# Interface substitutions in a minibinder against an N-acetyltransferase domain

The binder covers a mixed surface of helices, loops and strands on an N-acetyltransferase domain-containing protein, where hydrophobic side chains lie among charged groups and exposed backbone. All structures and effects on binding described here are a prediction model's presumably reasonable estimates, not measurements.

Target sequence: MRLESERIYLRPLCELDAPIILESTMDTEIRYMTGTKSIFSLEQIKTHIAHINNDSSRYDFAICLQSNDEMIGELSILDIDEENKRAGFRISMLSMSLTGKGYGTEAIKIVLSFVFEQLSLNRLQLEVFSHNLRGIRAYEKVGFAKEGTLRQSLFYNDKYSDEIIMAILKSDYKNIL

Starting design, a 63-residue minibinder: MTAAELLALARKAQITITKRDYYALRYEYRKFKKENKGKPEYDADLKEVEVFLDFFKFRFRAV

This is the structural model for those sequences.
Amino acid sequence: MRLESERIYLRPLCELDAPIILESTMDTEIRYMTGTKSIFSLEQIKTHIAHINNDSSRYDFAICLQSNDEMIGELSILDIDEENKRAGFRISMLSMSLTGKGYGTEAIKIVLSFVFEQLSLNRLQLEVFSHNLRGIRAYEKVGFAKEGTLRQSLFYNDKYSDEIIMAILKSDYKNIL
Amino acid sequence: MTAAELLALARKAQITITKRDYYALRYEYRKFKKENKGKPEYDADLKEVEVFLDFFKFRFRAV
Repeated sequence: MRLESERIYLRPLCELDAPIILESTMDTEIRYMTGTKSIFSLEQIKTHIAHINNDSSRYDFAICLQSNDEMIGELSILDIDEENKRAGFRISMLSMSLTGKGYGTEAIKIVLSFVFEQLSLNRLQLEVFSHNLRGIRAYEKVGFAKEGTLRQSLFYNDKYSDEIIMAILKSDYKNIL
Repeated sequence: MTAAELLALARKAQITITKRDYYALRYEYRKFKKENKGKPEYDADLKEVEVFLDFFKFRFRAV
């Protein structure tokens, strides 16, 4: 399965992606944006990718450049609930230096089309920490709205942050088209 | 729940990667840790579960 736009395409994650994903888990800023304090192993990531490829309740994609096939990020559509027509969403670029170039926005737009038009879901939800101002602004620009705040739910490097719940509905998506 | 059962729950949760499984694992982890406070024989088991809990957070949070 391959989903495409002008500068990027999405393809299923594969086990060969595990080393670059592992490297991204050591990036200090990505760790802060995910609240990650642990060190992961290559084998843990390989095992995870092998299992998720057989899970019909989720999709996991690498984000790749059209120009040279370089993997620049990855995203997940997870917790797919067909009865209630909803899913969870997460996206991460492989480094913070890849943000601010519109790639994340381009990838999210592919996902919105896939979720609302192909999967026929009604709601896509994400959780993002309050200190990720760039991420929150990017999600708002593509139509996500804030719905709730879990106050001071993260304590990281002697500082509290909130967890913000954001969602976009199919009706919101249709209004943006 | 035994240490072995807690680790099995953690490994199953890694396979399913859902919020429901994350919260269930976190609940059992906190309960086991409280019930076995001051027992260093479980330190390695608890650390392994903590790595799985942290991996869940990494795979759930939007960046």

Each mutant is made from and compared with the baseline, the best design up to that point. Target residues are labelled as such, and all others belong to the binder.

## Helix 3 and the C-terminal tail

The first mutant combines R61K and A62Q in the tail. R61 forms a salt bridge with target E163, and A62 rests against target L126 and Y139. Predicted binding is on par with the baseline, which is retained. K61 adds a salt bridge to target E127, and Q62 hydrogen-bonds to the backbone of target F89 and I91. Contacts lost by F58 and V63 may offset these gains.

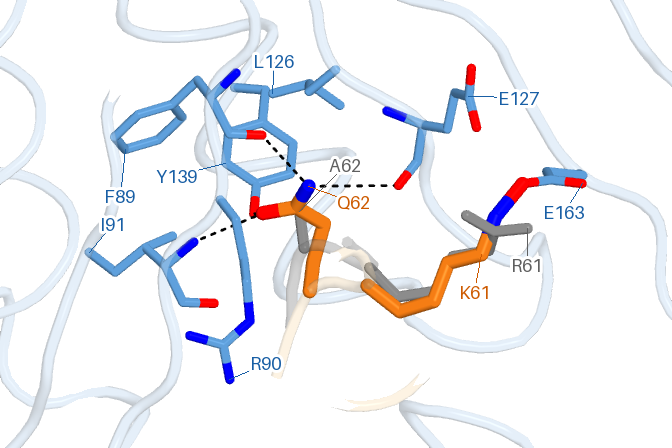
R61K and A62Q (old side chains gray, new ones orange) with target I91, E127, Y139 and E163 (blue). These views use one predicted model apiece and draw its polar contacts as dashes; some don't hold up in repeat predictions, and the text doesn't count them.

F55L and R59Q alter helix 3, where F55 contacts target F40, Q44 and H48, and R59 forms salt bridges with target D60 and E74. The pair impairs predicted binding and is dropped. The mutant cannot be placed reliably on the target, and the loss of either aromatic packing or positive charge could be responsible.

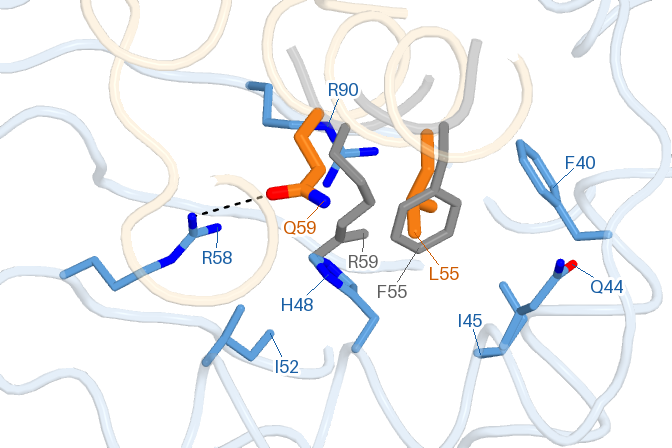
F55L and R59Q with target F40, Q44, H48 and R90.

D54A and R59K change the same arginine along with D54, which hydrogen-bonds to target S38 and the backbone of target K37 and S38. Computed affinity turns out far lower, and neither substitution is kept. No dependable binding mode emerges. Alanine cannot make the aspartate's hydrogen bonds, although this mutant does not separate the two changes.

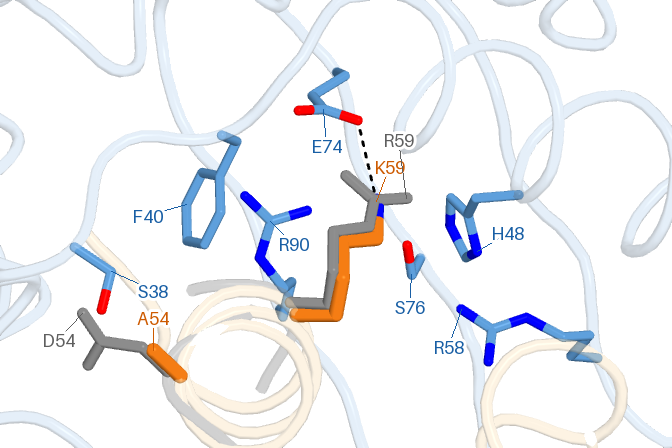
D54A and R59K with target S38, F40, H48 and E74.

D54N alone replaces the carboxylate facing target K37 and S38 with an amide. Modelled binding is weaker than that of the baseline, which stands. The new contacts are uncertain, but asparagine is similar in size, so the target loop probably prefers a charged hydrogen-bond acceptor.

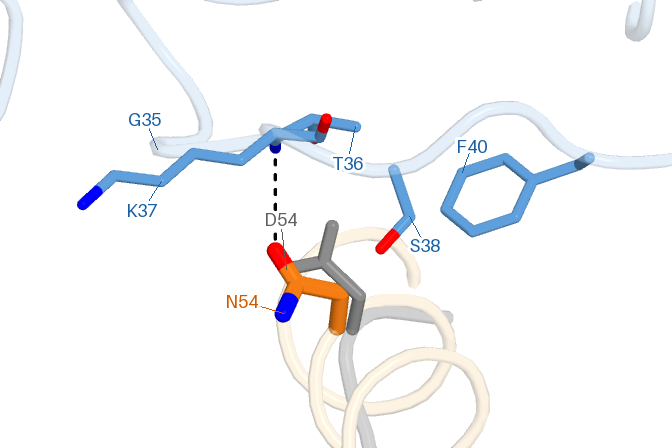
D54N with target T36, K37, S38 and F40.

F52S, D54G and A62M change that aspartate, a phenylalanine that grazes target Q44, and the alanine beside target L126 and Y139. Together they severely impair predicted binding and are discarded. The binder's placement is unresolved. Glycine removes the carboxylate and may loosen helix 3, though the other substitutions could contribute.

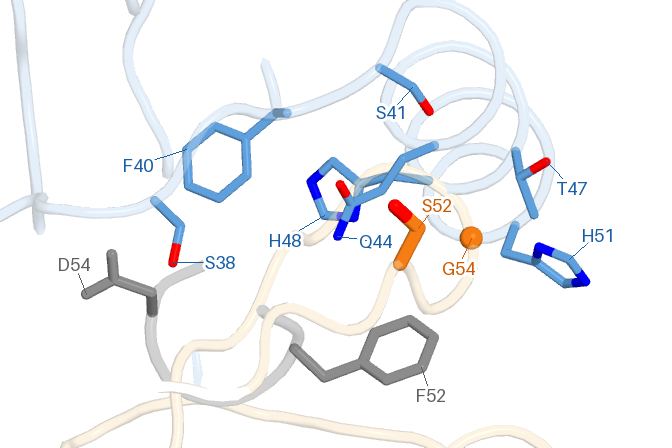
F52S and D54G, overlaid on the baseline's pose, with target S38, F40 and Q44.

## Helix 1, the adjoining loop and helix 3

I15Q and F52Y affect I15, which lies against target H51 from helix 1, and F52, at the edge of target Q44. Predicted affinity is higher, and this mutant becomes the baseline. Both new residues keep much the same contacts, so these do not explain the gain. New hydrogen bonds from the T16 and K19 backbones to target R58 and D79, respectively, suggest a subtle reseating.

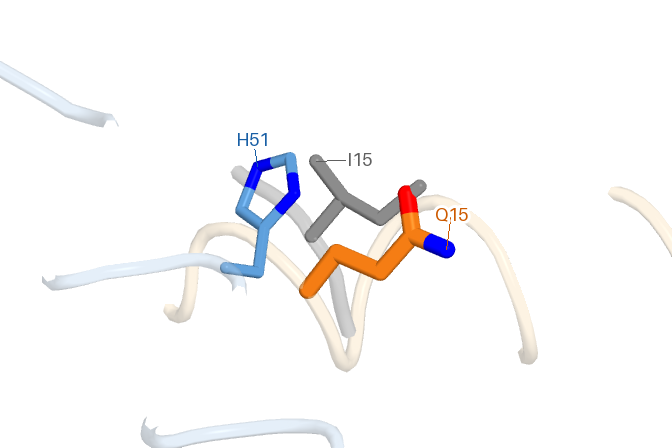
I15Q with target H51.

Y52E, D54L and K57L all fall in helix 3. Y52 skims target Q44, D54 bonds to target K37 and S38, and K57 lightly contacts target T34 to T36. Binding is predicted to be far weaker, leaving the baseline in place. No reliable complex is obtained. Leucine's inability to replace the D54 hydrogen bonds is a plausible cause, but its effect is not isolated.

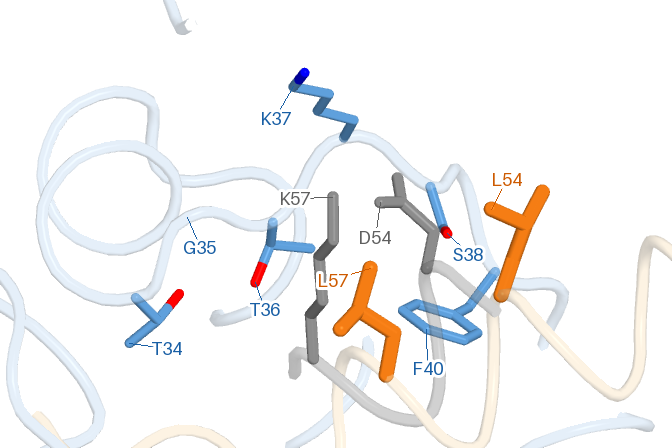
D54L and K57L with target G35, T36, K37 and S38.

T18R lengthens a residue in the loop after helix 1 that only just reaches target D79. It improves modelled binding and is carried forward. R18 forms a salt bridge with target D55 and a hydrogen bond with target S57, suggesting that a long, positive side chain reaches partners unavailable to threonine.

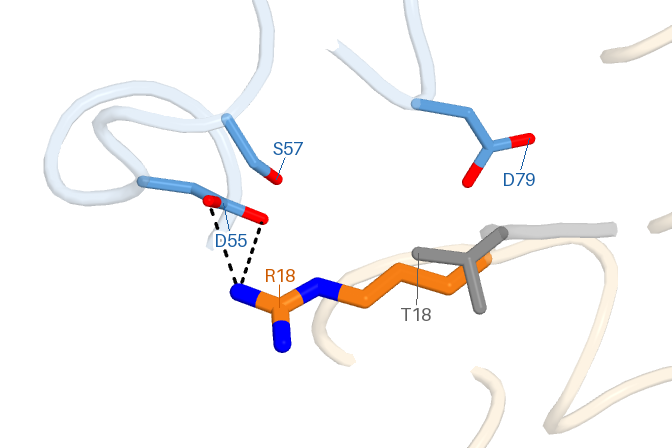
T18R with target D55, S57 and D79.

F58M and A62I replace the ring nestled against target I21, T25 and F40 and the methyl group beside target L126 and Y139. Expected affinity falls sharply, and the baseline is unchanged. With no trustworthy pose, the cause is open: methionine may pack less well than the ring, or β-branched isoleucine may disturb the tail's backbone pairing with target E127.

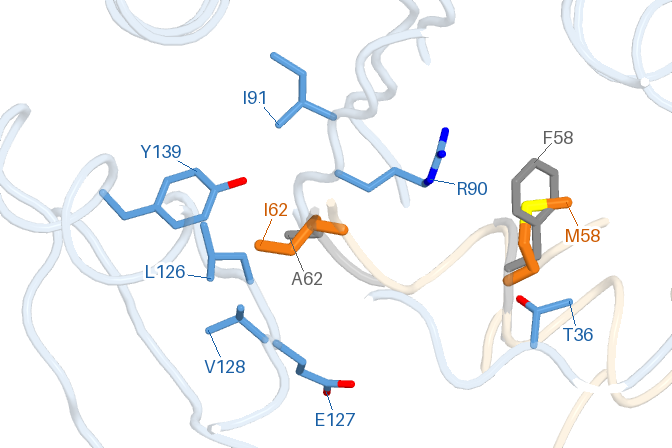
F58M and A62I with target R90, L126, E127 and Y139.

The next mutant carries Q14N, R59K and F60Y. Q14 contacts target Q44, and F60 contacts target L78. R59 pairs with target D60 and E74 but lies near the positive target residues R58 and R90. Predicted binding is stronger, and all three enter the baseline. N14 hydrogen-bonds to target Q44, and Y60 adds a hydrogen bond to target D79. K59 keeps the bridge to target E74 but no longer approaches target D60 or R58. Added hydrogen bonding and reduced repulsion may both help.

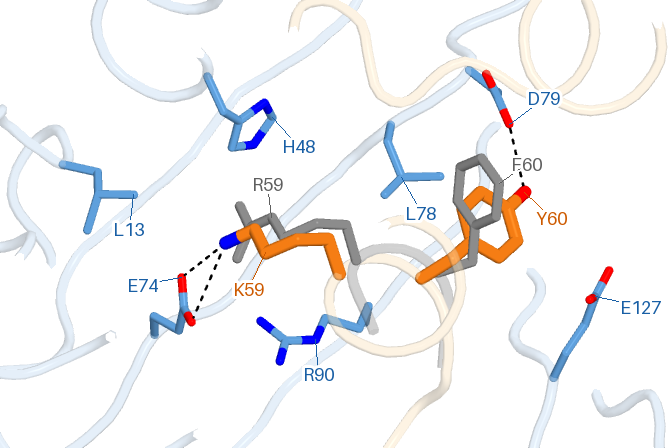
R59K and F60Y with target H48, E74, L78, D79 and R90.

## The tail and neighbouring contacts

I17W and V63W enlarge a loop residue resting on target H48 and the terminal residue touching target M33 and S92. They greatly impair computed binding and are not kept. W17 reaches target H51, and W63 spreads onto target I30, M93 and M96, but N14 and Q15 lose backbone hydrogen bonds to target H48. The extra bulk may shift helix 1 despite the broader packing.

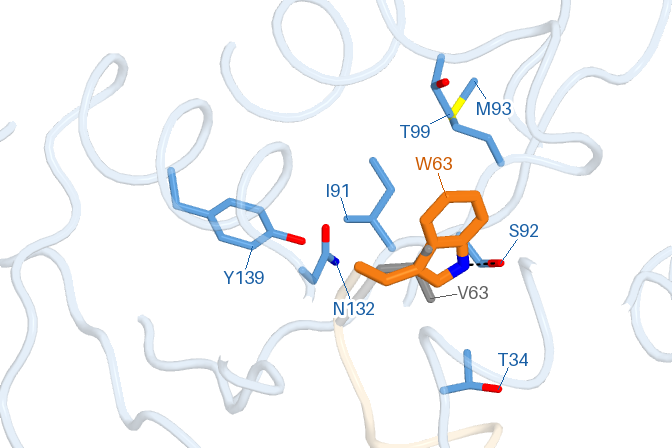
V63W with target T34, I91, S92 and M93.

L53M and R61K involve L53, which has no persistent target contact, and R61, which touches target T34 and F129 and pairs with target E127 and E163. Predicted affinity rises, making this the baseline. K61 retains the salt bridges and the contact with target F129, M53 still has no stable partner, and K57 gains a hydrogen bond to the target G35 backbone. These small differences do not reveal which substitution helps.

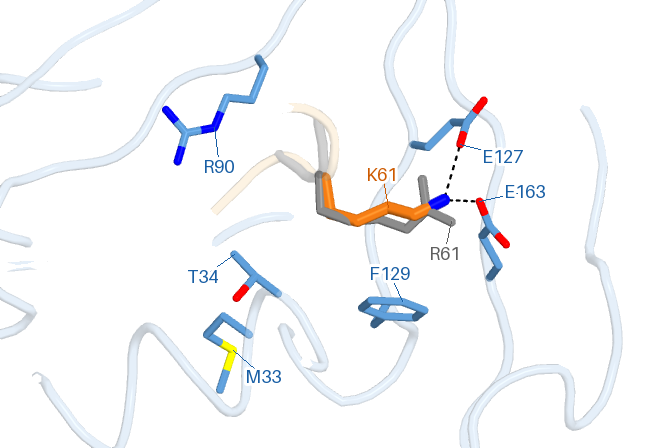
R61K with target T34, E127, F129 and E163.

F55P and Y60R replace aromatic residues in helix 3. F55 sits against target F40, I45 and H48, and Y60 against target L78, D79 and E127. Modelled binding is far weaker than that of the baseline, and the pair is dropped. The bound arrangement is uncertain. Proline probably distorts the helix, and losing either ring could also cost packing.

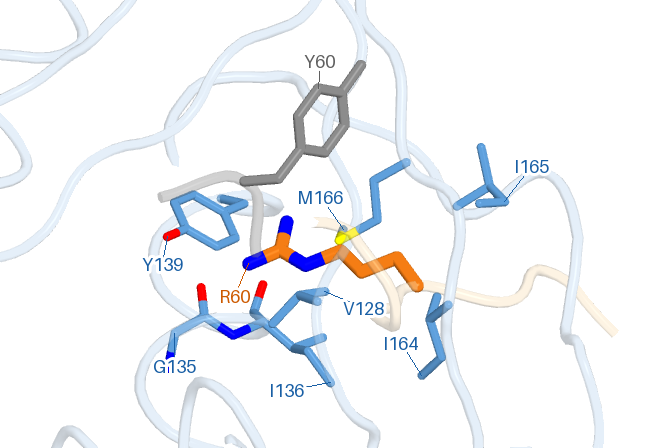
Y60R, overlaid on the baseline's pose, with target V128, Y139 and I164.

R18Y, K59R and K61Q alter salt-bridging residues: R18 pairs with target D55, K59 with target E74, and K61 with target E127 and E163. The combination strongly impairs predicted binding and is set aside. R59 regains a bridge to target D60, whereas Y18 and Q61 trade their salt bridges for hydrogen bonds. Lost charge pairing may explain the decline, along with contacts shed by helix 1.

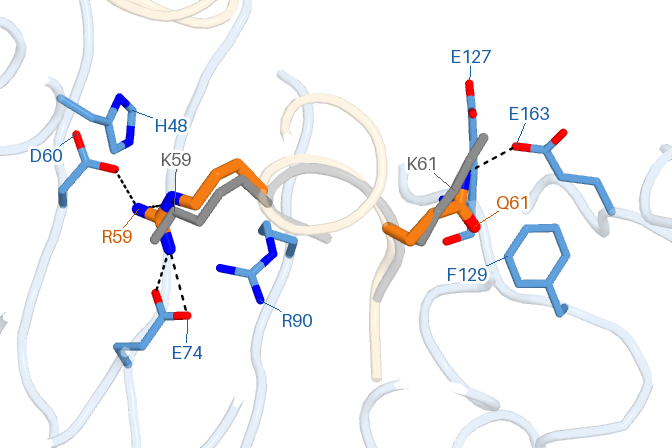
K59R and K61Q with target D60, E74, E127 and E163.

## The loop after helix 1, and helix 2

I17A shortens the residue that leans on target H48 and hydrogen-bonds through its backbone to target R58. Computed affinity turns out lower, so isoleucine stays. A17 makes only marginal contact with either partner, and K19 loses its backbone bond to target D79, suggesting that isoleucine helps seat the loop.

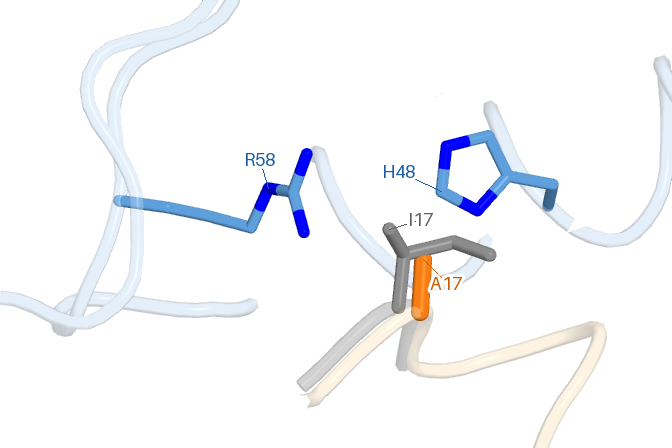
I17A with target H48 and R58.

I17H puts a polar ring in place of the same aliphatic contact with target H48. Binding is predicted to be far weaker, and the baseline is retained. H17 preserves the local contacts, so they do not account for the drop. Q15 and T16 lose contacts with target T47, H48 and H51, perhaps because the ring displaces the end of helix 1.

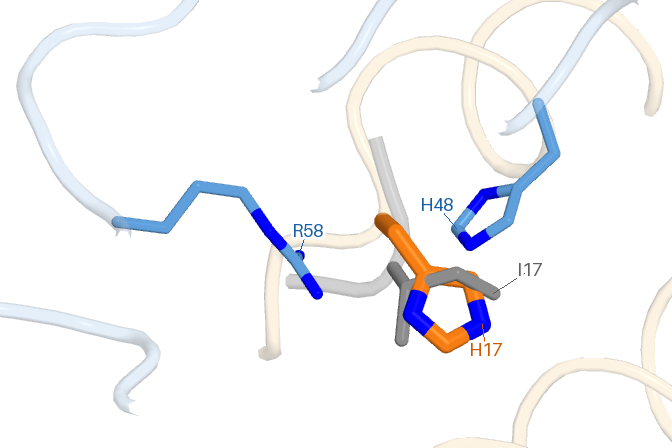
I17H with target H48 and R58.

R30E reverses a charge on helix 2 at a position with no lasting target contact. It leaves predicted binding about the same and is not adopted. E30 also finds no partner, which probably explains the lack of effect.

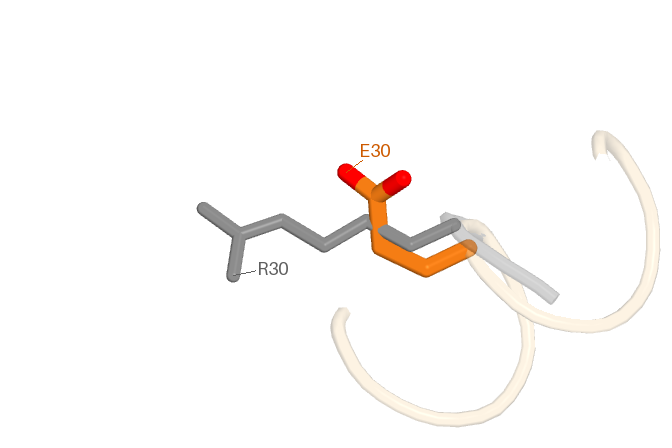
R30E, with no target residue close enough to be drawn.

## The interface as a whole

The best design carries Q14N, I15Q, T18R, F52Y, L53M, R59K, F60Y and R61K. It is predicted to bind far better than the starting design, with a confidently modelled interface.

Final design: MTAAELLALARKANQTIRKRDYYALRYEYRKFKKENKGKPEYDADLKEVEVYMDFFKFKYKAV

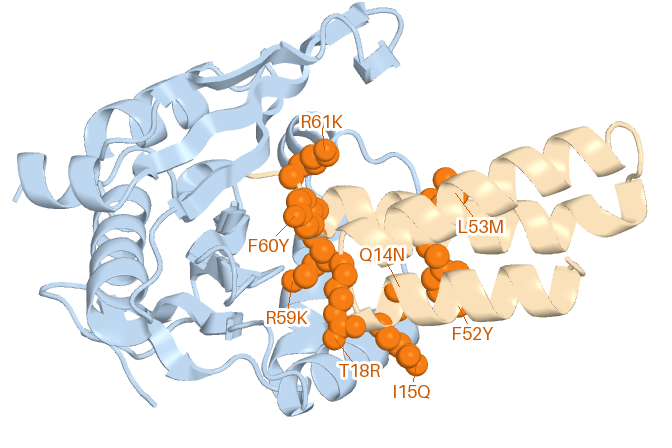
The final complex, with the target pale blue, the binder pale orange and side chains that differ from the start shown as orange spheres.

The predictions favor an intact helix 3 with aspartate at position 54 facing target K37 and S38. They also favor aromatic residues at 55 and 58 around target F40, and tyrosine at 60 beside target L78 and D79, although this evidence comes from combined substitutions. Isoleucine suits position 17 against target H48, while polar amides at 14 and 15 fit along the same target helix. Positive side chains are favored opposite acidic groups, most clearly arginine at 18 for target D55, with lysines at 59 for target E74 and at 61 for target E127 and E163. Small residues at 62 and 63 suffice for backbone pairing with the target's strands.

The predictions argue against replacing D54, even with asparagine, and against shrinking I17 or exchanging it for a ring. Less directly, they discourage proline in helix 3, bulky hydrophobic residues in the tail and removal of the positive charges at 18, 59 and 61.